Client: A leucine sits among charged residues on a helix of my target, a phage related protein from Bartonella bovis. The target sequence is: MSNVIPWIRFYLDDWASGTGGMTPEQRGIYIMLLICMYDKKSPVKEDFKTLARVCNCTEKKLATVVDYLIKNDKLVQTNEGLWNLRVEEELKEAAFIQEQEENYGN

My starting nanobody is: QVQLVESGGGSAQPGGSLRLSCAVSGSISSSKVMGWFRQAPGKQRELVARIISGDGSTNYADSVKGRFTISRDNGWNTVYLQSNSLKPEDSAVYYCNVIQPARGSFDTEHYWGQGTQVTVSS

Co-folded model of the target and the binder:
Amino acid sequence: MSNVIPWIRFYLDDWASGTGGMTPEQRGIYIMLLICMYDKKSPVKEDFKTLARVCNCTEKKLATVVDYLIKNDKLVQTNEGLWNLRVEEELKEAAFIQEQEENYGN
Amino acid sequence: QVQLVESGGGSAQPGGSLRLSCAVSGSISSSKVMGWFRQAPGKQRELVARIISGDGSTNYADSVKGRFTISRDNGWNTVYLQSNSLKPEDSAVYYCNVIQPARGSFDTEHYWGQGTQVTVSS
């Protein structure tokens, strides 16, 4: 996402419905992991020591929440680490929008 | 809507092989997980194998590692399960599953086939 403002689209109803069954701690860890994936533009390695610091929680709490997120299909495990299918779609859409802006002279 | 049609189930002898297929049609995302689950009588449905779009990462249940192989066609419209070295414990109804992002949501859509019976006689 070169040359774009460092932000993502945030759809209010989507977030509310998709996280409606989560505690505030689960939501907070979830959004921080999504941010890591958006920033890296690729899966994040399951280095729970590092990720716990990023998410501002203990490794035990992170492991519990990650297990919850995987079981509820909010995260998927890949060969490269933790991933999210919505992040993948949003990154593809962002690339498409950037291509259109370049084709139409911005 | 996504439709899933399984085929390839049936009976096998111990040590035999079966190849399951699942044809996927409808409003399919290019960002998805395709997989196989199974359920034996009186047991909970369990993951057998899955394959993730993109890099093609796979995950297998420990009970099938080295015997079963999940694969797909180039278009990601069909997922296969090559089931080798079959055991009586592999007898179950096998379900095809697709998980993809719900449009306009941070949630996922879950689609299931009707299931295909695999029976391994002793």

Consultant: That leucine is L85, numbering each chain sequentially, with no antibody scheme. The binder's V33 and P101 rest against it. CDR1 meets the target's E88 and K92, CDR2 lies along V76, T78 and N79, and CDR3 reaches D14, D73 and K74. The structures are models, so every effect on binding is a prediction, not a measurement.

Client: With the starting design as our reference, if the binder acquires G54Y, which way does binding move?

Consultant: Upward, the prediction says. Glycine at this CDR2 position makes no lasting contact. Tyrosine lies against the target's P43, E80, W83 and E88 and hydrogen-bonds to E80. Its ring probably covers unused surface while its hydroxyl suits the acidic edge. This candidate becomes the reference.

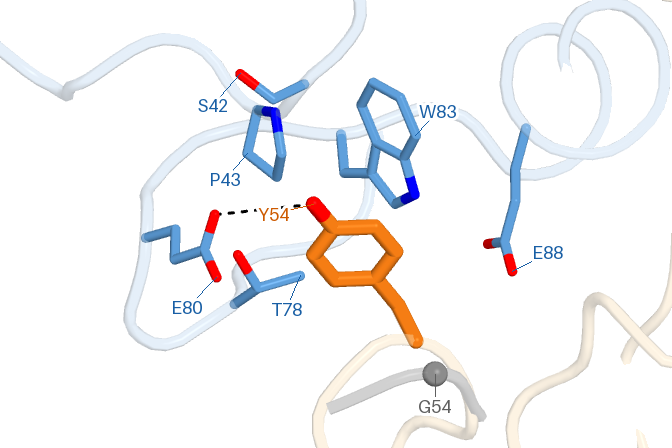
G54Y near target P43, E80, W83 and E88, with the old side chain gray, the new one orange and target residues blue. Dashes in these pictures mark polar contacts in a single prediction; the text follows the consensus of the predictions, so the two can differ.

Client: Should I expect P101Y/S105N/F106R to leave binding intact, or change it?

Consultant: Expect a change for the better. In CDR3, Y101 keeps proline's contacts with the target's L85, R86 and E89 and adds a hydrogen bond to R86. R106 trades phenylalanine's packing on W15 and L34 for a salt bridge with D14, while N105 makes no lasting contact. The new polar pairings plausibly help, though the credit is shared. All three carry forward.

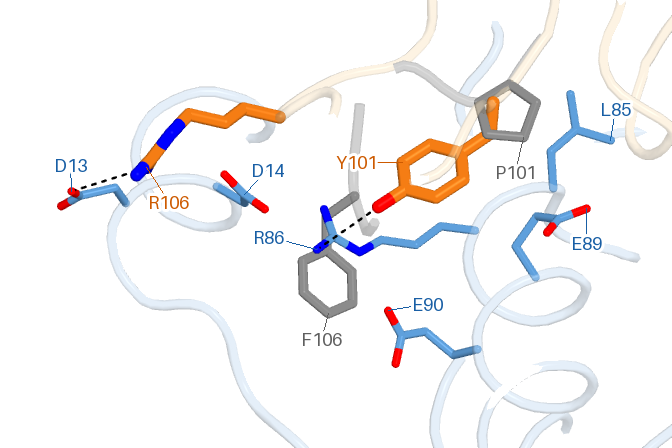
F106R and P101Y near target D14, L85, R86 and E89, with the old binder laid onto the new pose.

Client: Is S31Y worth pursuing for binding?

Consultant: No, it is predicted to bind far worse. In CDR1, serine hydrogen-bonds to the target's E88, E89 and K92. Tyrosine keeps none of that, and the binder's neighboring S30 loses its hydrogen bonds too. The ring is probably too bulky to sit so close to the helix.

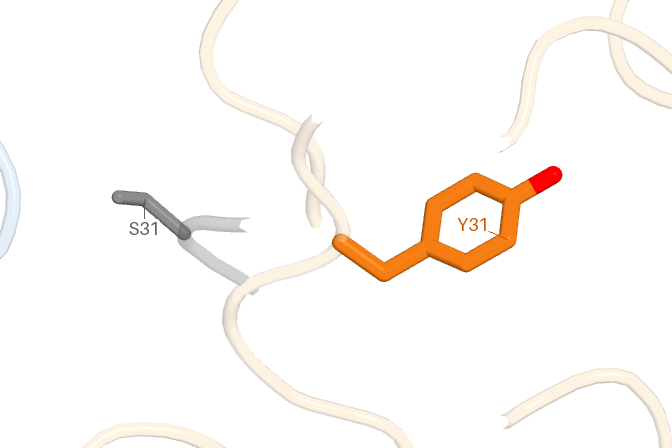
S31Y, with the old binder laid onto the new pose.

Client: True or false: I99L/A102V would boost affinity.

Consultant: True, predicted affinity rises. L99 in CDR3 retains isoleucine's contact with the target's D73 and also reaches L85, perhaps because it branches farther from the backbone. Position 102 has no lasting contact either way, and the two effects can't be separated. This is the new reference.

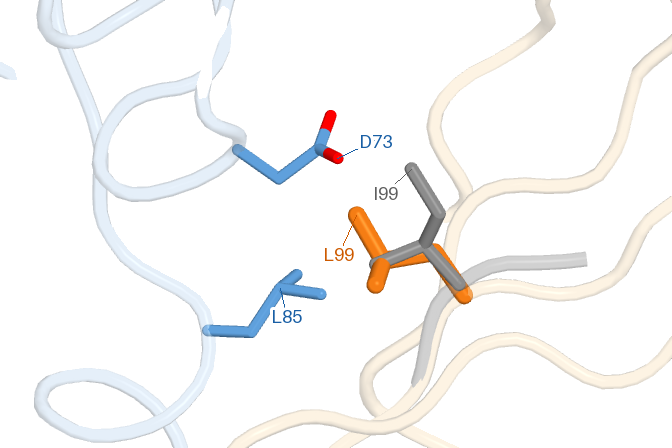
I99L beside target D73 and L85.

Client: Suppose the reference takes on V33G. Where does binding go?

Consultant: Sharply downward, most likely. Glycine removes the CDR1 valine's packing against the target's L85. The pose shifts, and the binder's Y101 and T108 also lose L85. I infer that this small hydrophobic side chain helps seat its neighbors around the leucine.

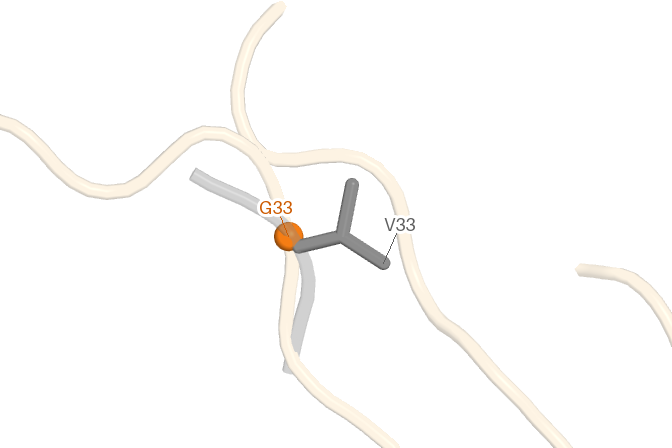
V33G, with the old binder laid onto the new pose.

Client: Would D55S/R103K change binding or leave it intact?

Consultant: The prediction is a large change for the worse. In CDR3, R103 forms salt bridges with the target's E90 and E93 and hydrogen-bonds to the E89 backbone; lysine keeps only E93. In CDR2, S55 relieves a like-charge approach to E80 but loses aspartate's hydrogen bond to the N79 backbone. Either loss could matter.

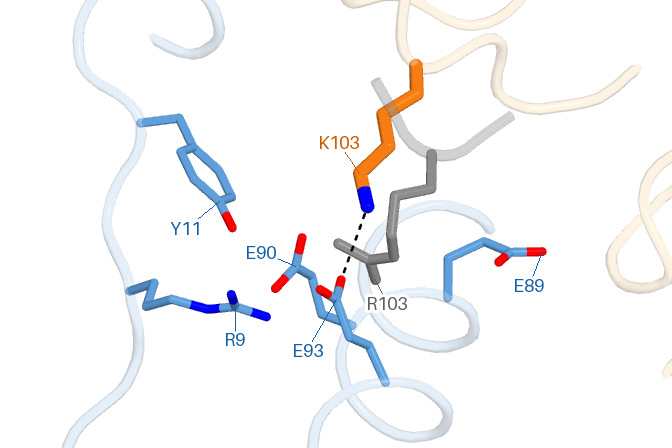
R103K near target E89, E90 and E93.

Client: Does S29V/S30I/R50Y merit pursuing?

Consultant: No, its expected binding is much poorer. In the reference, the CDR1 serines hydrogen-bond to the target's E89 and K92, and R50 in CDR2 pairs with D73. Valine and isoleucine lack hydroxyls, and tyrosine lacks the charge. The candidate has no reliable pose, so I can't say which loss counts most.

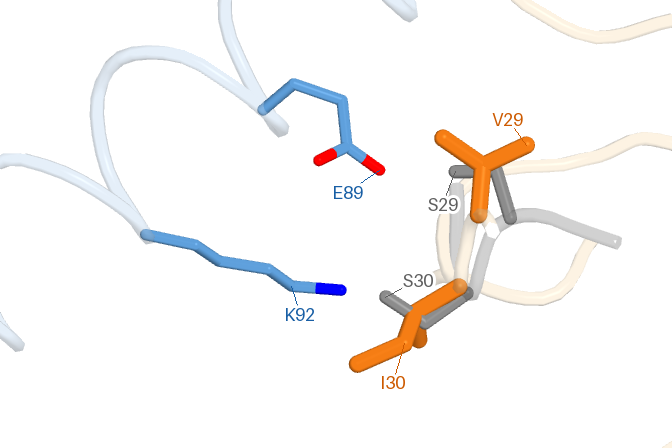
S30I and S29V near target E89 and K92.

Client: True or false: R50H/D107M would raise affinity.

Consultant: False; computed affinity falls. The salt bridges from binder R50 to target D73 and from binder D107 to target K74 both vanish, and neither new residue finds a steady partner. That charged target loop seems to favor complementary charges.

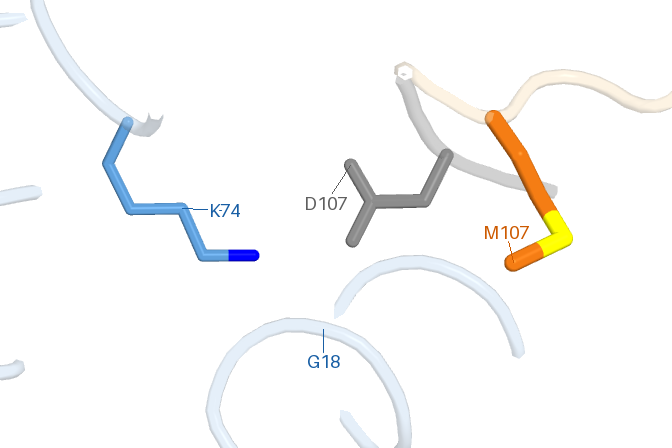
D107M near target G18 and K74.

Client: If the reference acquires S31D/Y54S/Y101S, which direction does binding take?

Consultant: Steeply downward, by prediction. The serines remove the rings that cover the target's W83 and L85, and aspartate puts a negative charge where S31 meets E88 and E89. Those are plausible causes only, since no dependable pose emerges.

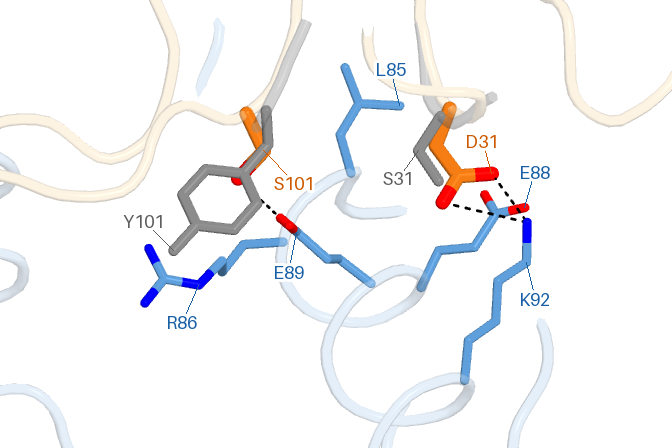
S31D and Y101S near target L85, R86, E88 and E89.

Client: Should I expect S31T/Y54L to alter binding?

Consultant: Expect it to worsen. T31 still hydrogen-bonds to the target's E89 and K92, but no longer to E88. L54 packs against P43 and W83 yet cannot make tyrosine's hydrogen bond to E80. Both retain packing while shedding a polar contact, which suggests that packing alone is insufficient.

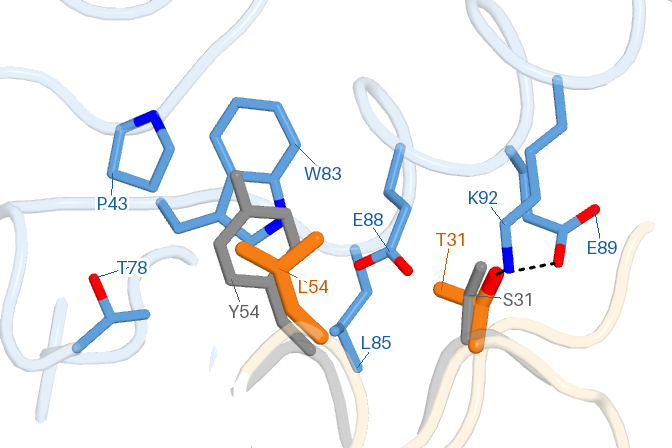
Y54L and S31T near target P43, W83, E88, E89 and K92.

Client: Is K32W/R103H a candidate to pursue?

Consultant: No, it binds worse in the model. Position 32 in CDR1 only grazes the target's L85, as lysine or tryptophan. H103 contacts E89 but loses arginine's salt bridges to E90 and E93. Histidine is shorter and mostly neutral, so that loss is the likelier cause, though it isn't isolated.

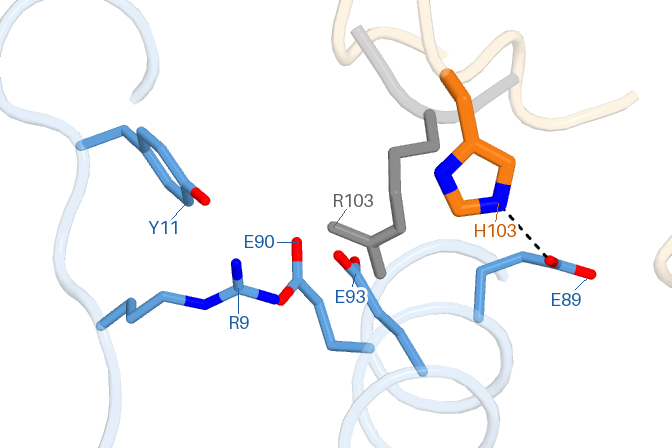
R103H near target E89, E90 and E93.

Client: True or false: D55S/Q100P would strengthen binding.

Consultant: False; predicted affinity drops a long way. S55 again gives up the hydrogen bond to the target's N79 backbone. Position 100 hardly meets L85 before or after, but proline may constrain CDR3, where L99 loses its contact with L85. Both candidates containing D55S fare badly, though each has a second replacement.

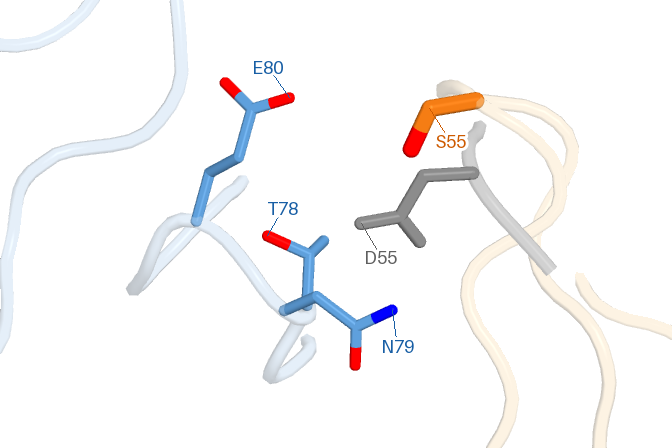
D55S near target T78, N79 and E80.

Client: Imagine the reference with V33I/R50E/Y54S. Which way does binding move?

Consultant: Far downward, most likely. No trustworthy pose appears, so I can only reason from the old contacts. E50 would put an acid against the target's D73, S54 would uncover P43 and W83, and I33 would add bulk beside L85. This says little about isoleucine by itself.

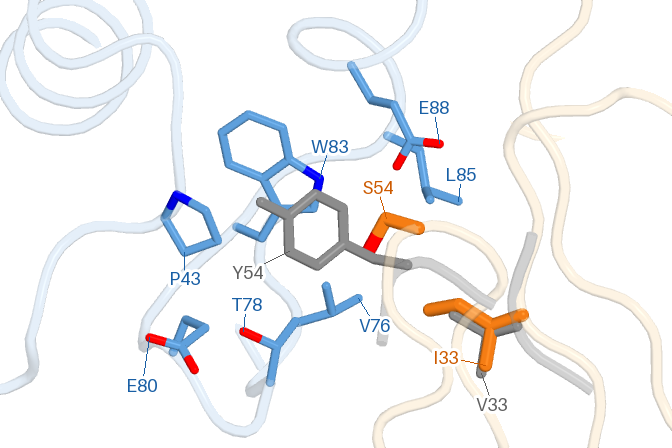
Y54S and V33I near target P43, E80, W83 and L85.

Client: Does Y54W/R106Y leave binding as it is?

Consultant: No, modelled binding gets much worse. W54 keeps the target's W83 and reaches L85 and E88, but loses P43 and E80. Y106 touches D14 without arginine's salt bridge or its hydrogen bond to the D13 backbone. Aromatic bulk apparently doesn't make up for those contacts.

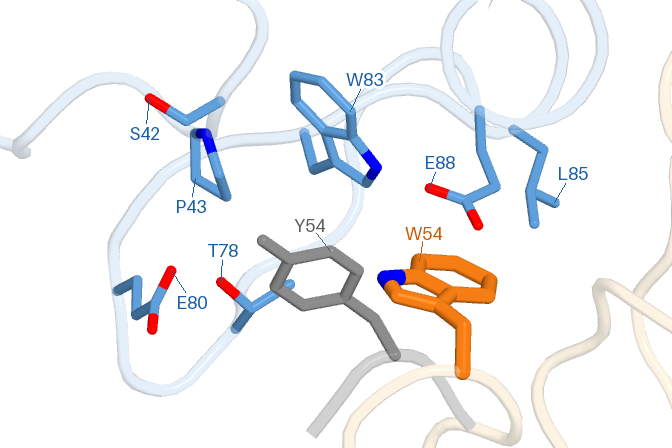
Y54W near target P43, E80, W83, L85 and E88.

Client: Would I52P/Y54N/R106K be worth taking further?

Consultant: No, it is expected to bind far more weakly. In CDR2, P52 packs on the target's T78, which isoleucine only brushes, but N54 retains just W83. K106, although positive, loses the D14 salt bridge and the D13 hydrogen bond. Arginine's broad tip may matter alongside its charge, but these effects are entangled.

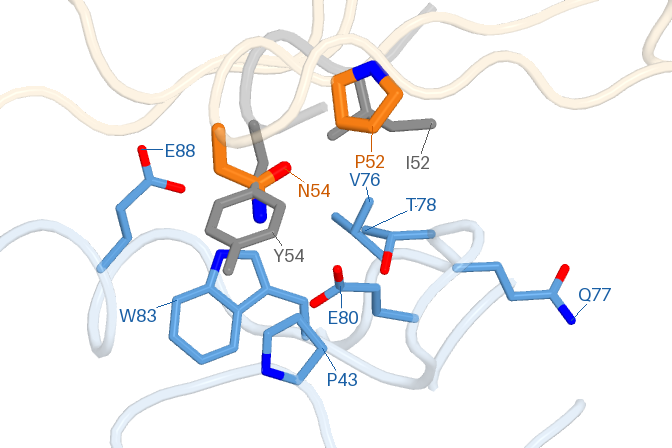
Y54N and I52P near target P43, T78, E80 and W83.

Client: True or false: S31D/Y54N would improve affinity.

Consultant: False; the computed decline is large. D31 gains a salt bridge with the target's K92 but sits close to E88 and E89, replacing serine's hydrogen bonds there with likely repulsion. N54 hydrogen-bonds to E88 while losing tyrosine's contacts with P43, E80 and W83.

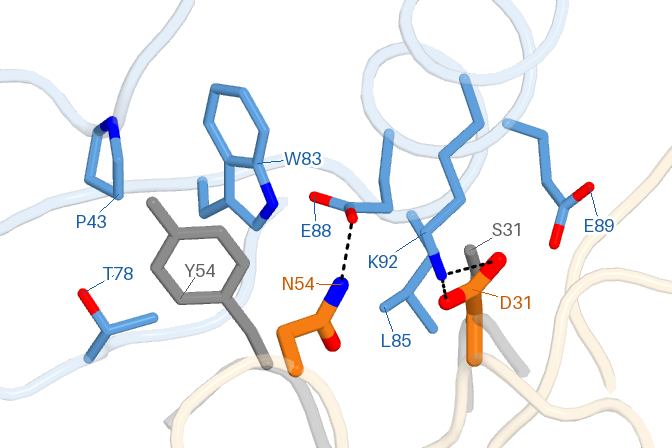
S31D and Y54N near target P43, W83, E88, E89 and K92.

Client: If the reference gains Y101E, where does binding head?

Consultant: Downward, the model suggests. Glutamate still packs on the target's L85, R86 and E89, and swaps tyrosine's hydrogen bond to R86 for a salt bridge. That looks attractive, so these contacts don't explain the result. Perhaps a ring covers L85 better, or the surrounding acids disfavor another negative charge.

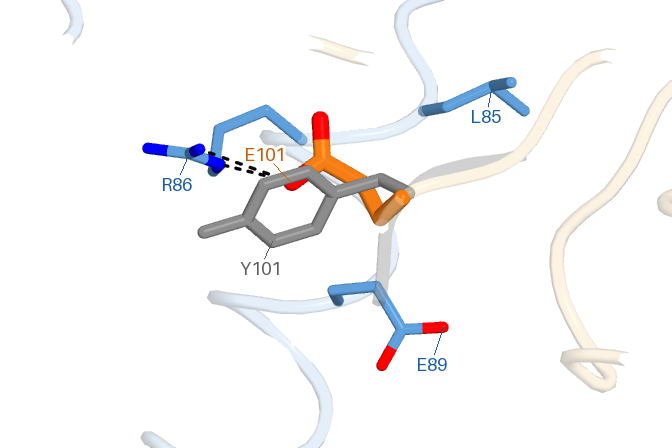
Y101E beside target L85, R86 and E89.

Client: Should I expect S31L to preserve binding, or change it?

Consultant: Expect a change for the worse. Leucine packs on the target's L85 and E88 but forfeits serine's hydrogen bonds, and the binder's V33 loses touch with L85. As with the other replacements here, a small neutral hydroxyl seems the better fit.

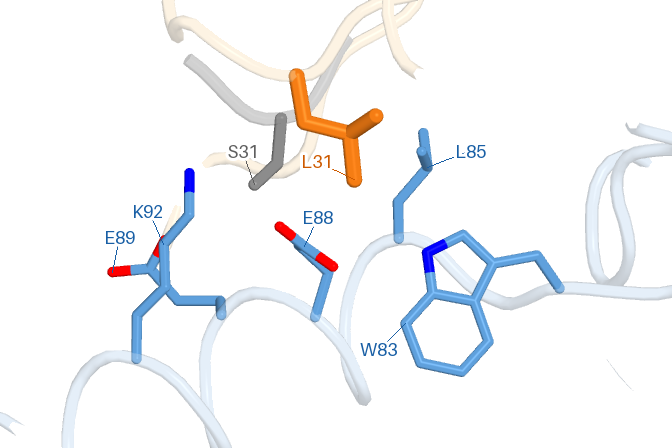
S31L near target L85, E88, E89 and K92.

Client: Which design comes out best overall?

Consultant: The reference carrying G54Y/I99L/P101Y/A102V/S105N/F106R. It is predicted to bind far better than the start, with moderate confidence in the modelled interface. Its sequence is: QVQLVESGGGSAQPGGSLRLSCAVSGSISSSKVMGWFRQAPGKQRELVARIISYDGSTNYADSVKGRFTISRDNGWNTVYLQSNSLKPEDSAVYYCNVLQYVRGNRDTEHYWGQGTQVTVSS

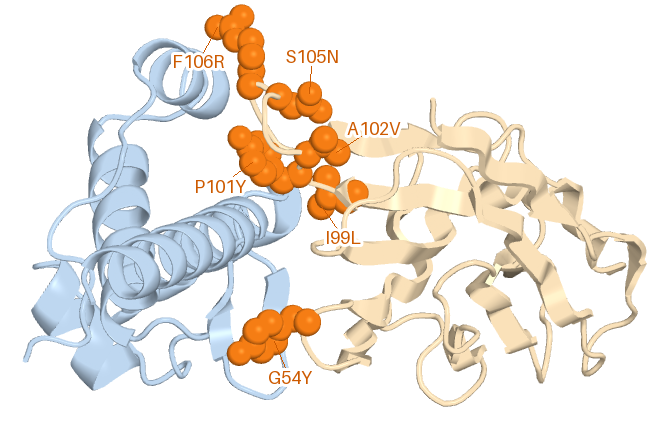
The whole final complex, with the target pale blue, the binder pale orange and side chains that differ from the start as orange spheres.

Client: So what does this target want from a binder?

Consultant: The predictions favor hydrophobic cover for the target's L85, supplied by the binder's V33, L99 and Y101. They favor tyrosine at binder position 54, spanning the target's P43 and W83 with a hydrogen bond to E80, and serine at 31, facing E88, E89 and K92. The evidence is clearest at 31, 33, 54 and 101, where single replacements isolate the effect.

Around that center, combined replacements point to matched polar partners: binder R103 for target E90 and E93, R106 for D14, R50 for D73, D107 for K74, and D55 for the N79 backbone. The binder's S29 and S30 add hydrogen bonds to the helix.

The predictions disfavor bulk at 31, glycine at 33 and glutamate at 101. Less directly, they argue against an acid at 31, exchanging the tyrosine at 54, and treating lysine as a stand-in for arginine at 103 or 106.